# Fitting a minibinder to XamI endonuclease

The binding site on XamI, a bacterial restriction endonuclease, mixes aromatic and aliphatic side chains with charged groups and exposed backbone. A binder has to cover the nonpolar parts while replacing the hydrogen bonds that the polar parts make with water.

Target sequence: MLADAPSLSRARLEKSPDLVQRTVAVVRQVIDRRRFAWVVEGREPTEAERDAAVMASAALMAASRTQTRRRTSGKTKQEATVKAALEELGFAEVASREIQNVSYAPEPGEFCGESVLGNRKADIVVRLWDHRIMPIECKVSNSSTNSVKRLNNDAAVKAVTWRTDFGRRQVVPSAVLSGVYKLHNLIDAQERGLSIFWAHNLLPLRDWIVSTRGLA

Starting binder, 67 residues: MMLEAGNIRVYIDPFESEDDGEDRPPYVAQAYWFYDIDRPAMEKILGASTLDAIEAKARAYLEEVTQ

Computed backbone of the complex, before any changes:
């Protein structure tokens, strides 16, 4: 059912001006002299050698897709943990939808899974008891480089967009994070309007959401 | 560990980061604003290298924002 994932990677390979040269660059980092003798010898590959290089590139891409699936599994578990916390607080899950404005949002005390809020996807959209909309992004990061992409270039950008589109009194952009982050990147994201919570300790998230009941 | 003043709670947690250095303190404090529809949930992050230091920063922040 994931046959479509290779099509985008293949399209990028087909658009490369020099597929052979990109394959050579990869092989130079990790050389198998029996399989890539033409690289070491500095000669043009035979048709069989060219096919082997393509197969090796495909194998490297398959390994990369396996790591992506492992990260996706961690994200799915993190989303389930957040949803379970919401249900424990008395929220009810409703069908995902396109939320172009507040009238399409879940009712107070409800949430939905992955939905489009305005022009951006949120992993979970909560309608708080005080009527605000709380989009929650679930981010898992294995390294500080990945954390910039997932936190600062994704979740924090969405926070700015949502606050601009819906107003600061109508939306509470949030992220539940796990993994490795640098302090200054967390501060930068917070300064852009992102409220940060941690997957390993959801107590602040639970306490804060409960407090919105007092405002209802 | 949690500190509280008025409608603000500061939660202090150990912070684990991939990189060593000054931008990677072992403790982070996050301030959350309760019962205030005009504010986001979390509006401050502080870091420090020791528990005593992060607690001191959190108390100073609470004093500053409550008056």
């Amino acid at each position: 059912m994931l046959a479509d994932a290779p099509s985008l990677s293949r399209a990028r390979l087909e658009k490369s001006p020099d597929l052979v040269q990109r394959t050579v660059a990869v092989v130079r980092q990790v050389i198998d002299r029996r399989r890539f003798a033409w690289v070491v010898e500095g000669r043009e590959p035979t048709e069989a050698e060219r096919d082997a290089a393509v197969m090796a590139s495909a194998a490297l891409m398959a390994a990369s897709r396996t790591q992506t699936r492992r990260r996706t599994s961690g994200k799915t578990k993190q989303e389930a943990t957040v949803k379970a916390a919401l249900e424990e607080l008395g929220f009810a899950e409703v069908a995902s939808r396109e939320i172009q404005n507040v009238s399409y949002a879940p009712e107070p005390g409800e949430f939905c899974g992955e939905s489009v809020l305005g022009n951006r996807k949120a992993d979970i959209v909560v309608r708080l008891w005080d009527h605000r909309i709380m989009p929650i992004e679930c981010k898992v990061s294995n390294s500080s480089t990945n954390s910039v992409k997932r936190l600062n270039n994704d979740a924090a950008v969405k926070a700015v967009t949502w606050r601009t589109d819906f107003g600061r009194r109508q939306v509470v952009p949030s992220a539940v994070l796990s993994g490795v982050y640098k302090l200054h990147n967390l501060i930068d994201a917070q300064e852009r309007g992102l409220s940060i919570f941690w997957a390993h300790n959801l107590l602040p998230l639970r306490d804060w959401i409960v407090s919105t009941r007092g405002l209802a | 560990m949690m500190l509280e003043a008025g409608n603000i709670r500061v939660y202090i947690d150990p912070f684990e980061s991939e990189d060593d250095g000054e931008d990677r303190p072992p403790y982070v404090a996050q301030a959350y604003w309760f019962y205030d529809i005009d504010r986001p949930a979390m509006e401050k992050i502080l870091g420090a290298s020791t528990l005593d230091a992060i607690e001191a920063k959190a108390r100073a922040y609470l004093e500053e924002v409550t008056q």

All structures and binding changes here came from computer prediction, and none was measured at the bench. Each step made two substitutions in the current lead, initially the starting binder, and was compared with it.

## Step 1: R9N and R39D

The binder's Arg9 formed a salt bridge with the target's Asp207, while Arg39 grazed target Arg132. Predicted binding was reduced. The pose shifted, Asn9 had no steady partner, and Asp39 paired with target Arg168. The new salt bridge apparently did not compensate for the other changes.

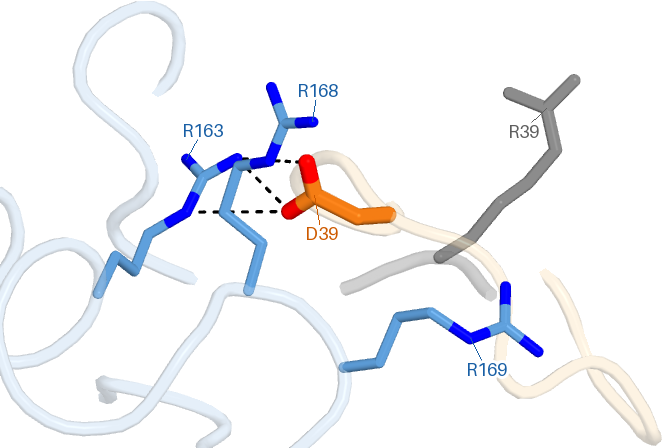
R39D near target Arg163, Arg168 and Arg169, with the old side chain gray, the new one orange and target residues blue. Each close-up shows one of several predicted models, with close polar atoms joined by dashes; only those that persist from model to model count as bonds in the text.

## Step 2: Y11R and Y35L

The binder's Tyr11 lay against target Pro204 and hydrogen-bonded to Asp207, and Tyr35 rested on target Ser211. The pair was predicted to destabilize the complex severely. No reliable pose emerged, so either lost aromatic ring could have been responsible.

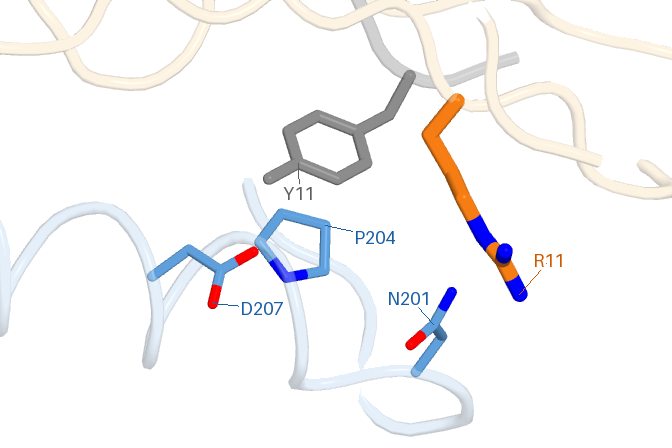
Y11R beside target Asn201, Pro204 and Asp207.

## Step 3: F34Y and A41L

The binder's Phe34 contacted target Asp207, Trp208 and Ser211. Ala41 also touched Trp208, and its backbone bonded to target Ser195. Predicted binding fell sharply. In a different pose, Tyr34 kept only Trp208 and Leu41 met target Gln190. Added bulk around the tryptophan may have displaced the binder.

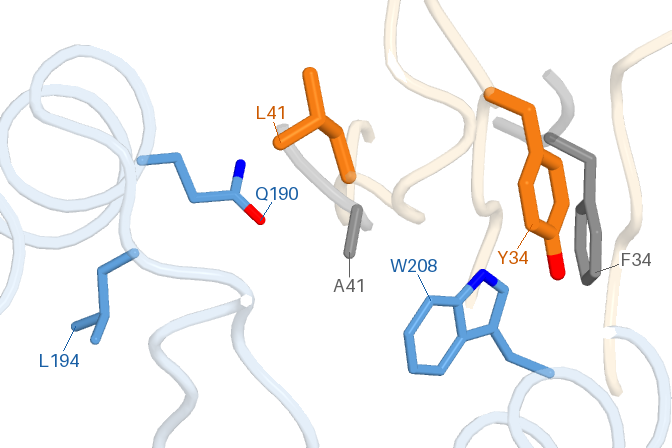
A41L and F34Y with target Gln190, Leu194 and Trp208, the old binder overlaid on the new pose.

## Step 4: Y11T and A41P

These replaced the binder's Tyr11, on target Pro204 and Asp207, and Ala41, on Ser195 and Trp208. They were predicted to be harmful. The pose shifted, and Pro41 packed against target Val172, Ser195, Phe197 and Trp208. Both positions lost their hydrogen bonds, which plausibly outweighed the extra packing: threonine is short, and proline has no backbone NH.

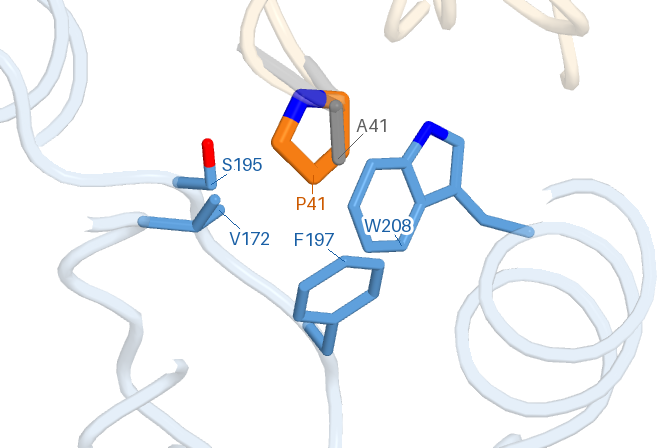
A41P with target Val172, Ser195, Phe197 and Trp208, the old binder overlaid on the new pose.

## Step 5: Y35L and I37L

In one binder loop, Tyr35 touched target Ser211 and Ile37 touched target Arg132. Predicted binding was greatly reduced. The binder docked differently, with Leu35 making no steady contact and Leu37 only brushing Arg132. Both replacements were hydrophobic, suggesting that this loop also needed particular shapes.

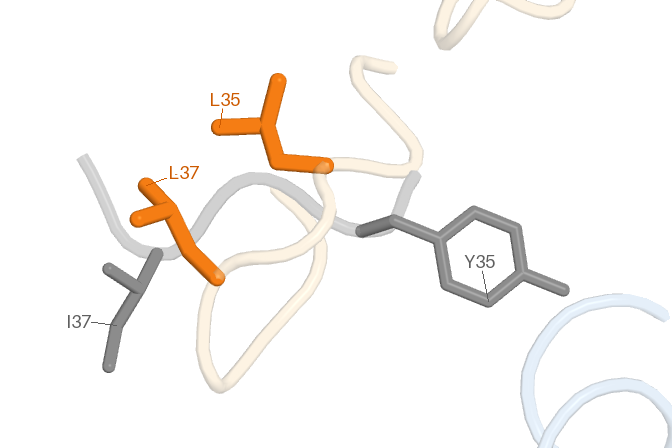
I37L and Y35L, the old binder overlaid on the new pose, with no target residue close enough to draw.

## Step 6: E18D and Y35N

The binder's Glu18 lay against target Val180, and Tyr35 against Ser211. The model predicted a strongly destabilized complex. In a new pose, Asp18 had no steady partner and Asn35 skimmed target Trp208. This third large loss involving Tyr35 implicated its ring, although it was never replaced alone.

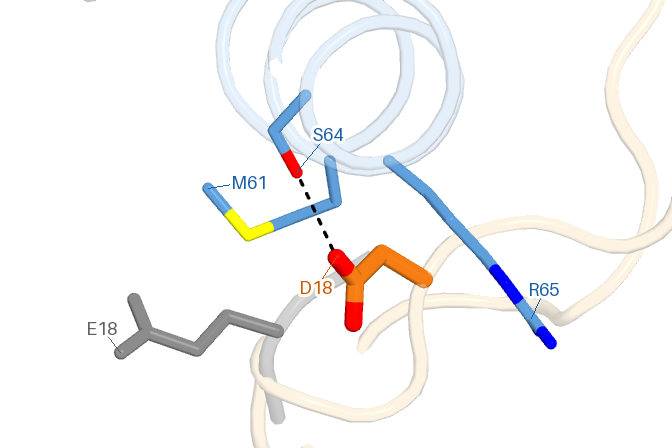
E18D with target Met61, Ser64 and Arg65, the old binder overlaid on the new pose.

## Step 7: D36E and I37L

The binder's Asp36 lightly touched target Arg132 and Leu215, and Ile37 packed against Arg132. These conservative substitutions were predicted to be very harmful. The pose changed, leaving Glu36 without steady contact, while Leu37 met Leu215 and bonded to Arg132 through its backbone. Losing isoleucine's branch near the backbone may have reshaped the loop.

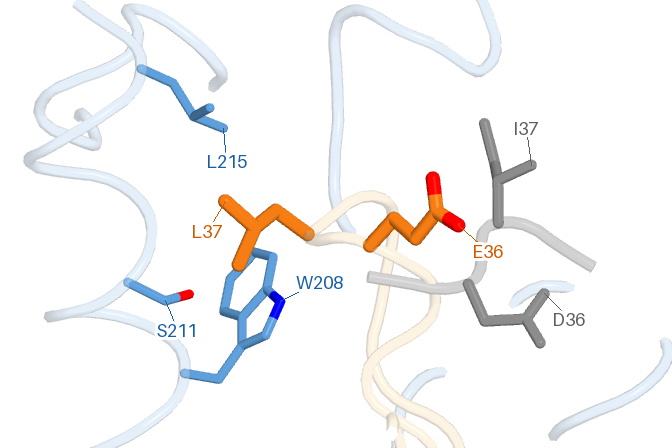
I37L and D36E with target Trp208, Ser211 and Leu215, the old binder overlaid on the new pose.

## Step 8: F34S and A41M

The binder's Phe34 and Ala41 both touched target Trp208, with Phe34 also covering Asp207 and Ser211. Predicted binding was reduced. Met41 reached target Met134, Val172, Ser195, Phe197 and Trp208, but Ser34 made only a backbone hydrogen bond to Ser211. Filling one hydrophobic patch apparently did not pay for losing the ring and the backbone bond from binder Met42 to Ser195.

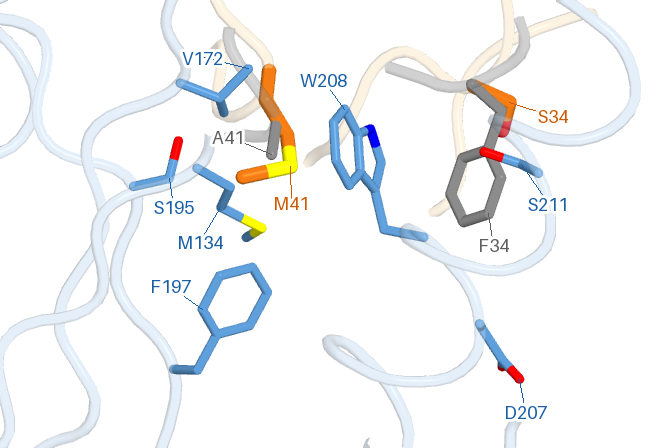
A41M and F34S with target Met134, Val172, Ser195, Phe197, Asp207, Trp208 and Ser211.

## Step 9: F15Y and Y32F

The binder's Phe15 contacted target Leu186 and Trp198. Tyr32 lay against target Phe197 and Pro204 and bonded to the Ile196 backbone. Predicted binding was essentially unchanged, and the current lead stayed. Tyr15 kept Trp198 and bonded to the backbone of target Tyr181, while Phe32 kept its packing but lost its hydrogen bond. Either the rings mattered more than the hydroxyls, or the effects cancelled.

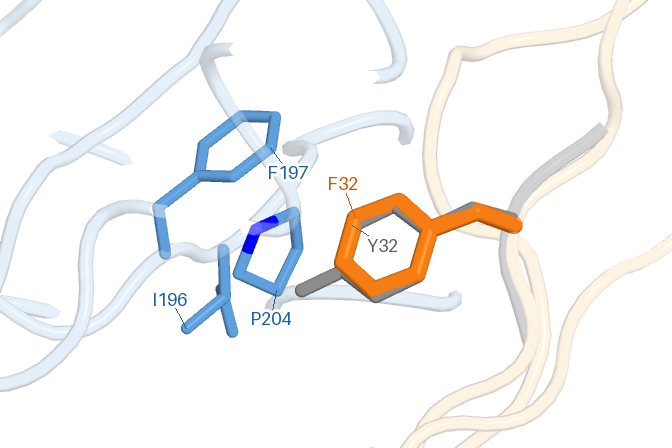
Y32F beside target Ile196, Phe197 and Pro204.

## Step 10: M42Q and I54V

The binder's Met42 packed against target Gln190, Ser195 and Ile196, with a backbone bond to Ser195, while helical Ile54 had no steady target contact. Predicted binding was improved, and this variant became the current lead. Gln42 kept those contacts, added a backbone bond to Gln190, and bonded to the Ile196 backbone. An amide of about methionine's length probably suited this exposed strand. Val54 remained out of contact, though an indirect contribution was possible.

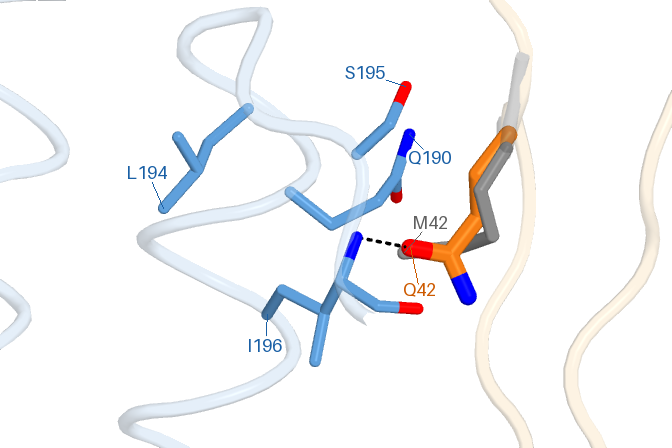
M42Q with target Gln190, Leu194, Ser195 and Ile196.

## Step 11: I45N and L46V

The binder's Ile45 sat against target Leu186, Ile187 and Gln190, and Leu46 grazed target Leu183. Predicted binding dropped steeply. No dependable pose remained, perhaps because polar asparagine was a poor cover for that largely nonpolar helix face.

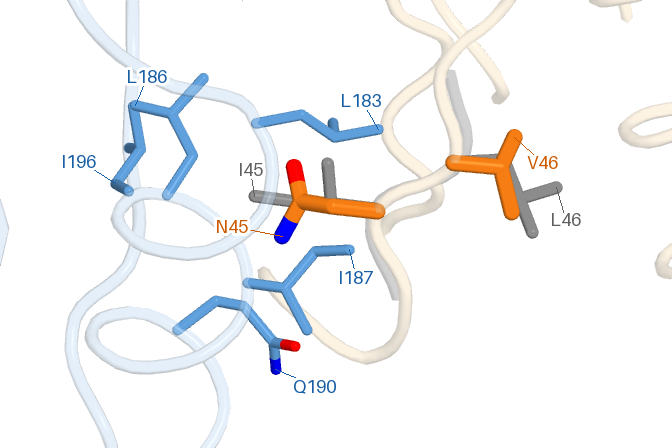
I45N and L46V overlaid on the earlier pose, with target Leu183, Leu186, Ile187, Gln190 and Ile196.

## Step 12: E18D and I45L

In the current lead, Glu18 touched target Ser143, Ser144 and Val180 and hydrogen-bonded to Ser144 and Tyr181. Ile45 covered target Leu186, Ile187 and Gln190. The pair was predicted to be harmless but offered no gain, and was not kept. Asp18 retained Ser144 and Val180, and Leu45 kept all three partners, presumably by preserving size and hydrophobicity. Tolerance of E18D here pointed toward Y35N in step 6, although the lead had since changed.

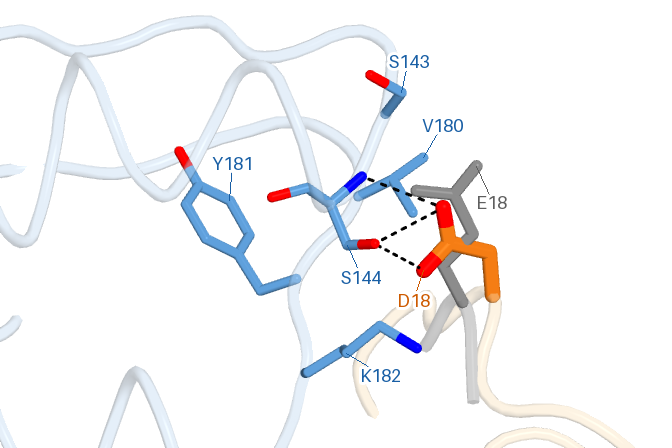
E18D with target Ser143, Ser144, Val180, Tyr181 and Lys182.

## Step 13: Y32A and I45K

The binder's Tyr32 contacted target Ile196, Phe197 and Pro204, while Ile45 rested on Leu186, Ile187 and Gln190. Replacing both was predicted to destabilize the complex greatly. The model found no trustworthy pose. Removing a ring and putting charge against nonpolar side chains were both plausible causes.

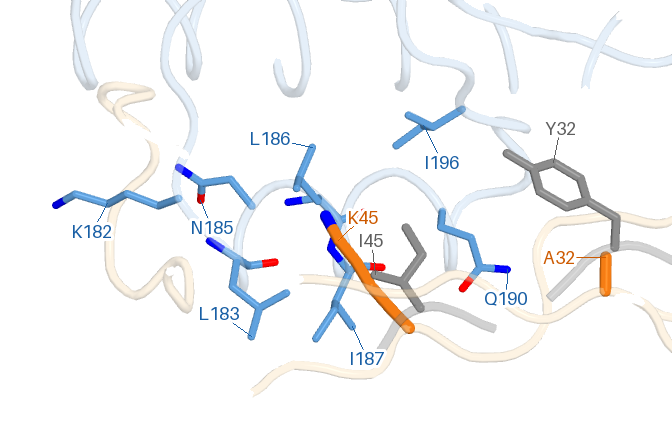
I45K and Y32A overlaid on the earlier pose, with target Lys182, Leu183, Asn185, Leu186, Ile187, Gln190 and Ile196.

## Step 14: I37E and K44A

The binder's Ile37 packed against target Arg132 and bonded to it through the backbone, while Lys44 brushed target Gln190. Predicted binding was reduced. Ala44 still brushed Gln190, and Glu37 only skimmed target Asp130, Arg132, Arg169 and Leu215, forming no salt bridge. Isoleucine's fit seemed more useful than a complementary charge.

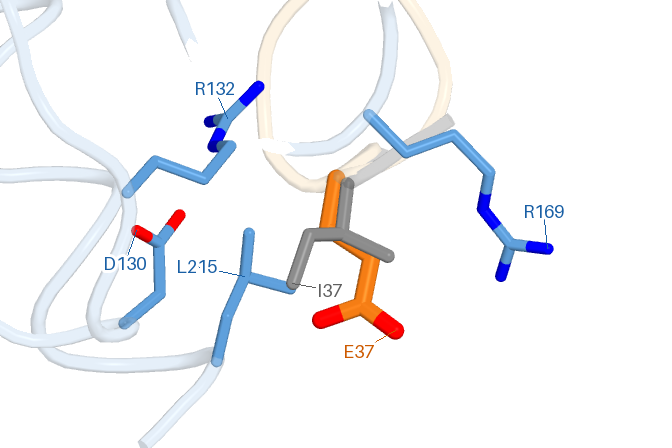
I37E near target Asp130, Arg132, Arg169 and Leu215.

## Step 15: E16Q and L46A

The binder's Glu16 touched target Val180 and paired backbone to backbone with Tyr181, while Leu46 lay at the edge of target Leu183. The substitutions were predicted to be severely harmful. No credible pose survived. As in step 11, shrinking Leu46 may have disturbed the binder's own packing, which target contacts would not reveal.

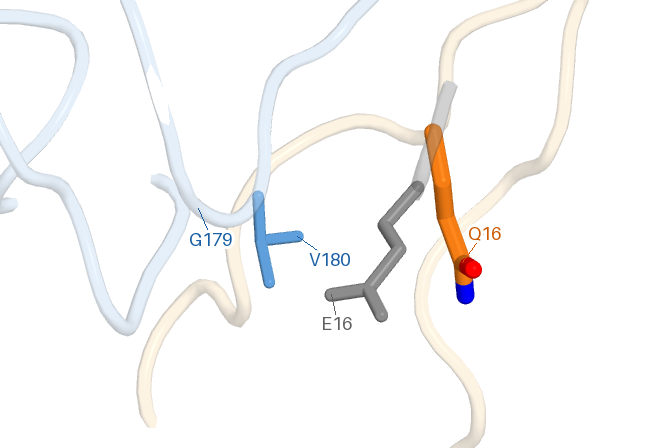
E16Q overlaid on the earlier pose, with target Gly179 and Val180.

## Step 16: P26V and W33R

The binder's Pro26 had no steady target contact, and Trp33 bonded to target Trp208 only through its backbone. The pair was predicted to be helpful, and the variant became the current lead. Arg33 kept that bond and Val26 stayed out of contact, so the contacts did not explain the gain. Valine's preference for strands may have contributed.

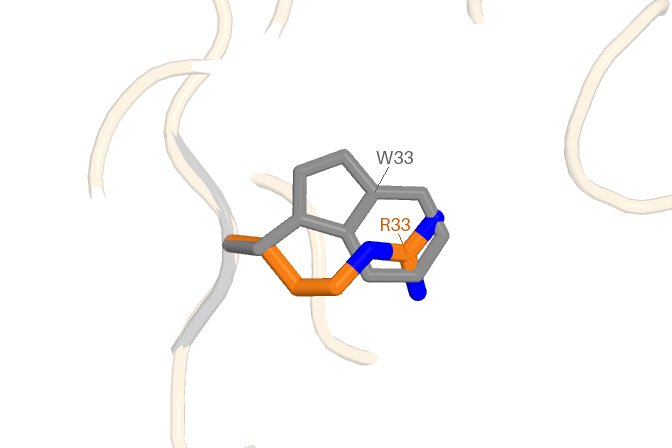
W33R, with no target residue close enough to draw.

## Step 17: E16Q and D19N

The binder's Glu16 contacted target Val180 and Tyr181, while Asp19 touched target Lys182 and bonded to the Leu183 backbone. Predicted binding was reduced. The pose shifted, Gln16 lost steady contact, and Asn19 moved to target Tyr181 and Trp198. Removing two negative charges near Lys182 may have loosened this loop.

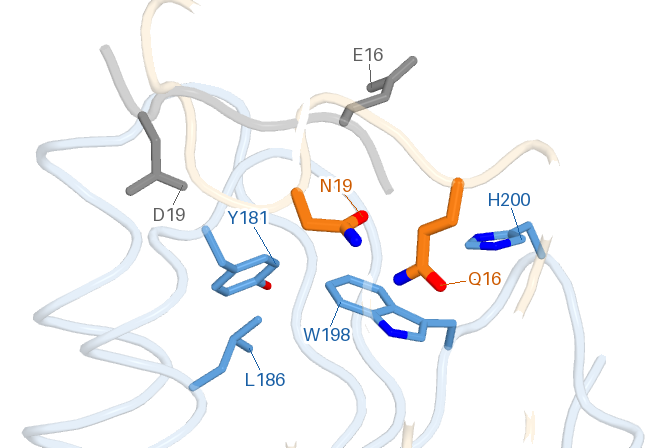
D19N and E16Q with target Tyr181, Leu186, Trp198 and His200, the old binder overlaid on the new pose.

## The resulting design

The best design came from step 16 and carried P26V, W33R, M42Q and I54V. Its interface was confidently modelled, and its predicted binding was greatly improved over the start.

Final binder: MMLEAGNIRVYIDPFESEDDGEDRPVYVAQAYRFYDIDRPAQEKILGASTLDAVEAKARAYLEEVTQ

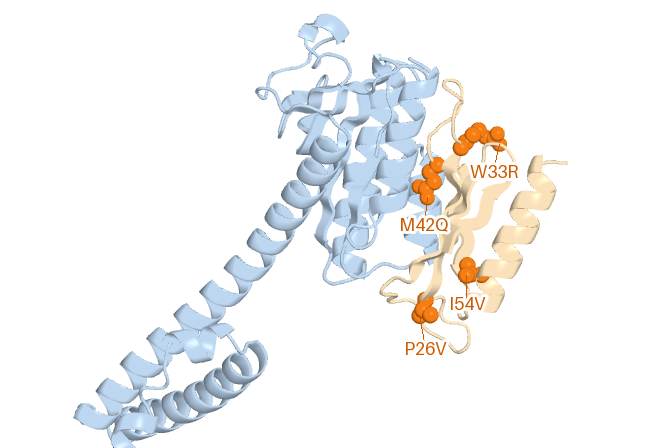
The final complex, with the target pale blue, the binder pale orange and substituted side chains as orange spheres.

## What this target wants from a binder

Because substitutions came in pairs, preferences at single positions remained inferences. The predictions favored aromatic binder residues: Tyr11 on target Pro204 and Asp207, Phe34 on Trp208, Tyr35 on Ser211, and rings at positions 15 and 32 against Trp198 and Phe197, respectively. They also favored isoleucine or leucine at 45 against target Leu186 and Ile187, Ile37 against Arg132, and a small alanine at 41.

Among polar binder residues, the predictions favored Gln42 along the target backbone at Ile196, Arg9 opposite Asp207, and acidic residues at 16, 18 and 19 beside the target's Val180 loop. Binder Gln30, bonded to Ile196 and Trp198, and Asp38, paired with Arg169, also carried the interface but were never varied.

The predictions argued against removing the interface rings, putting polar groups at 45, shrinking Leu46, enlarging Ala41, or making even conservative changes in the binder loop from 34 to 37.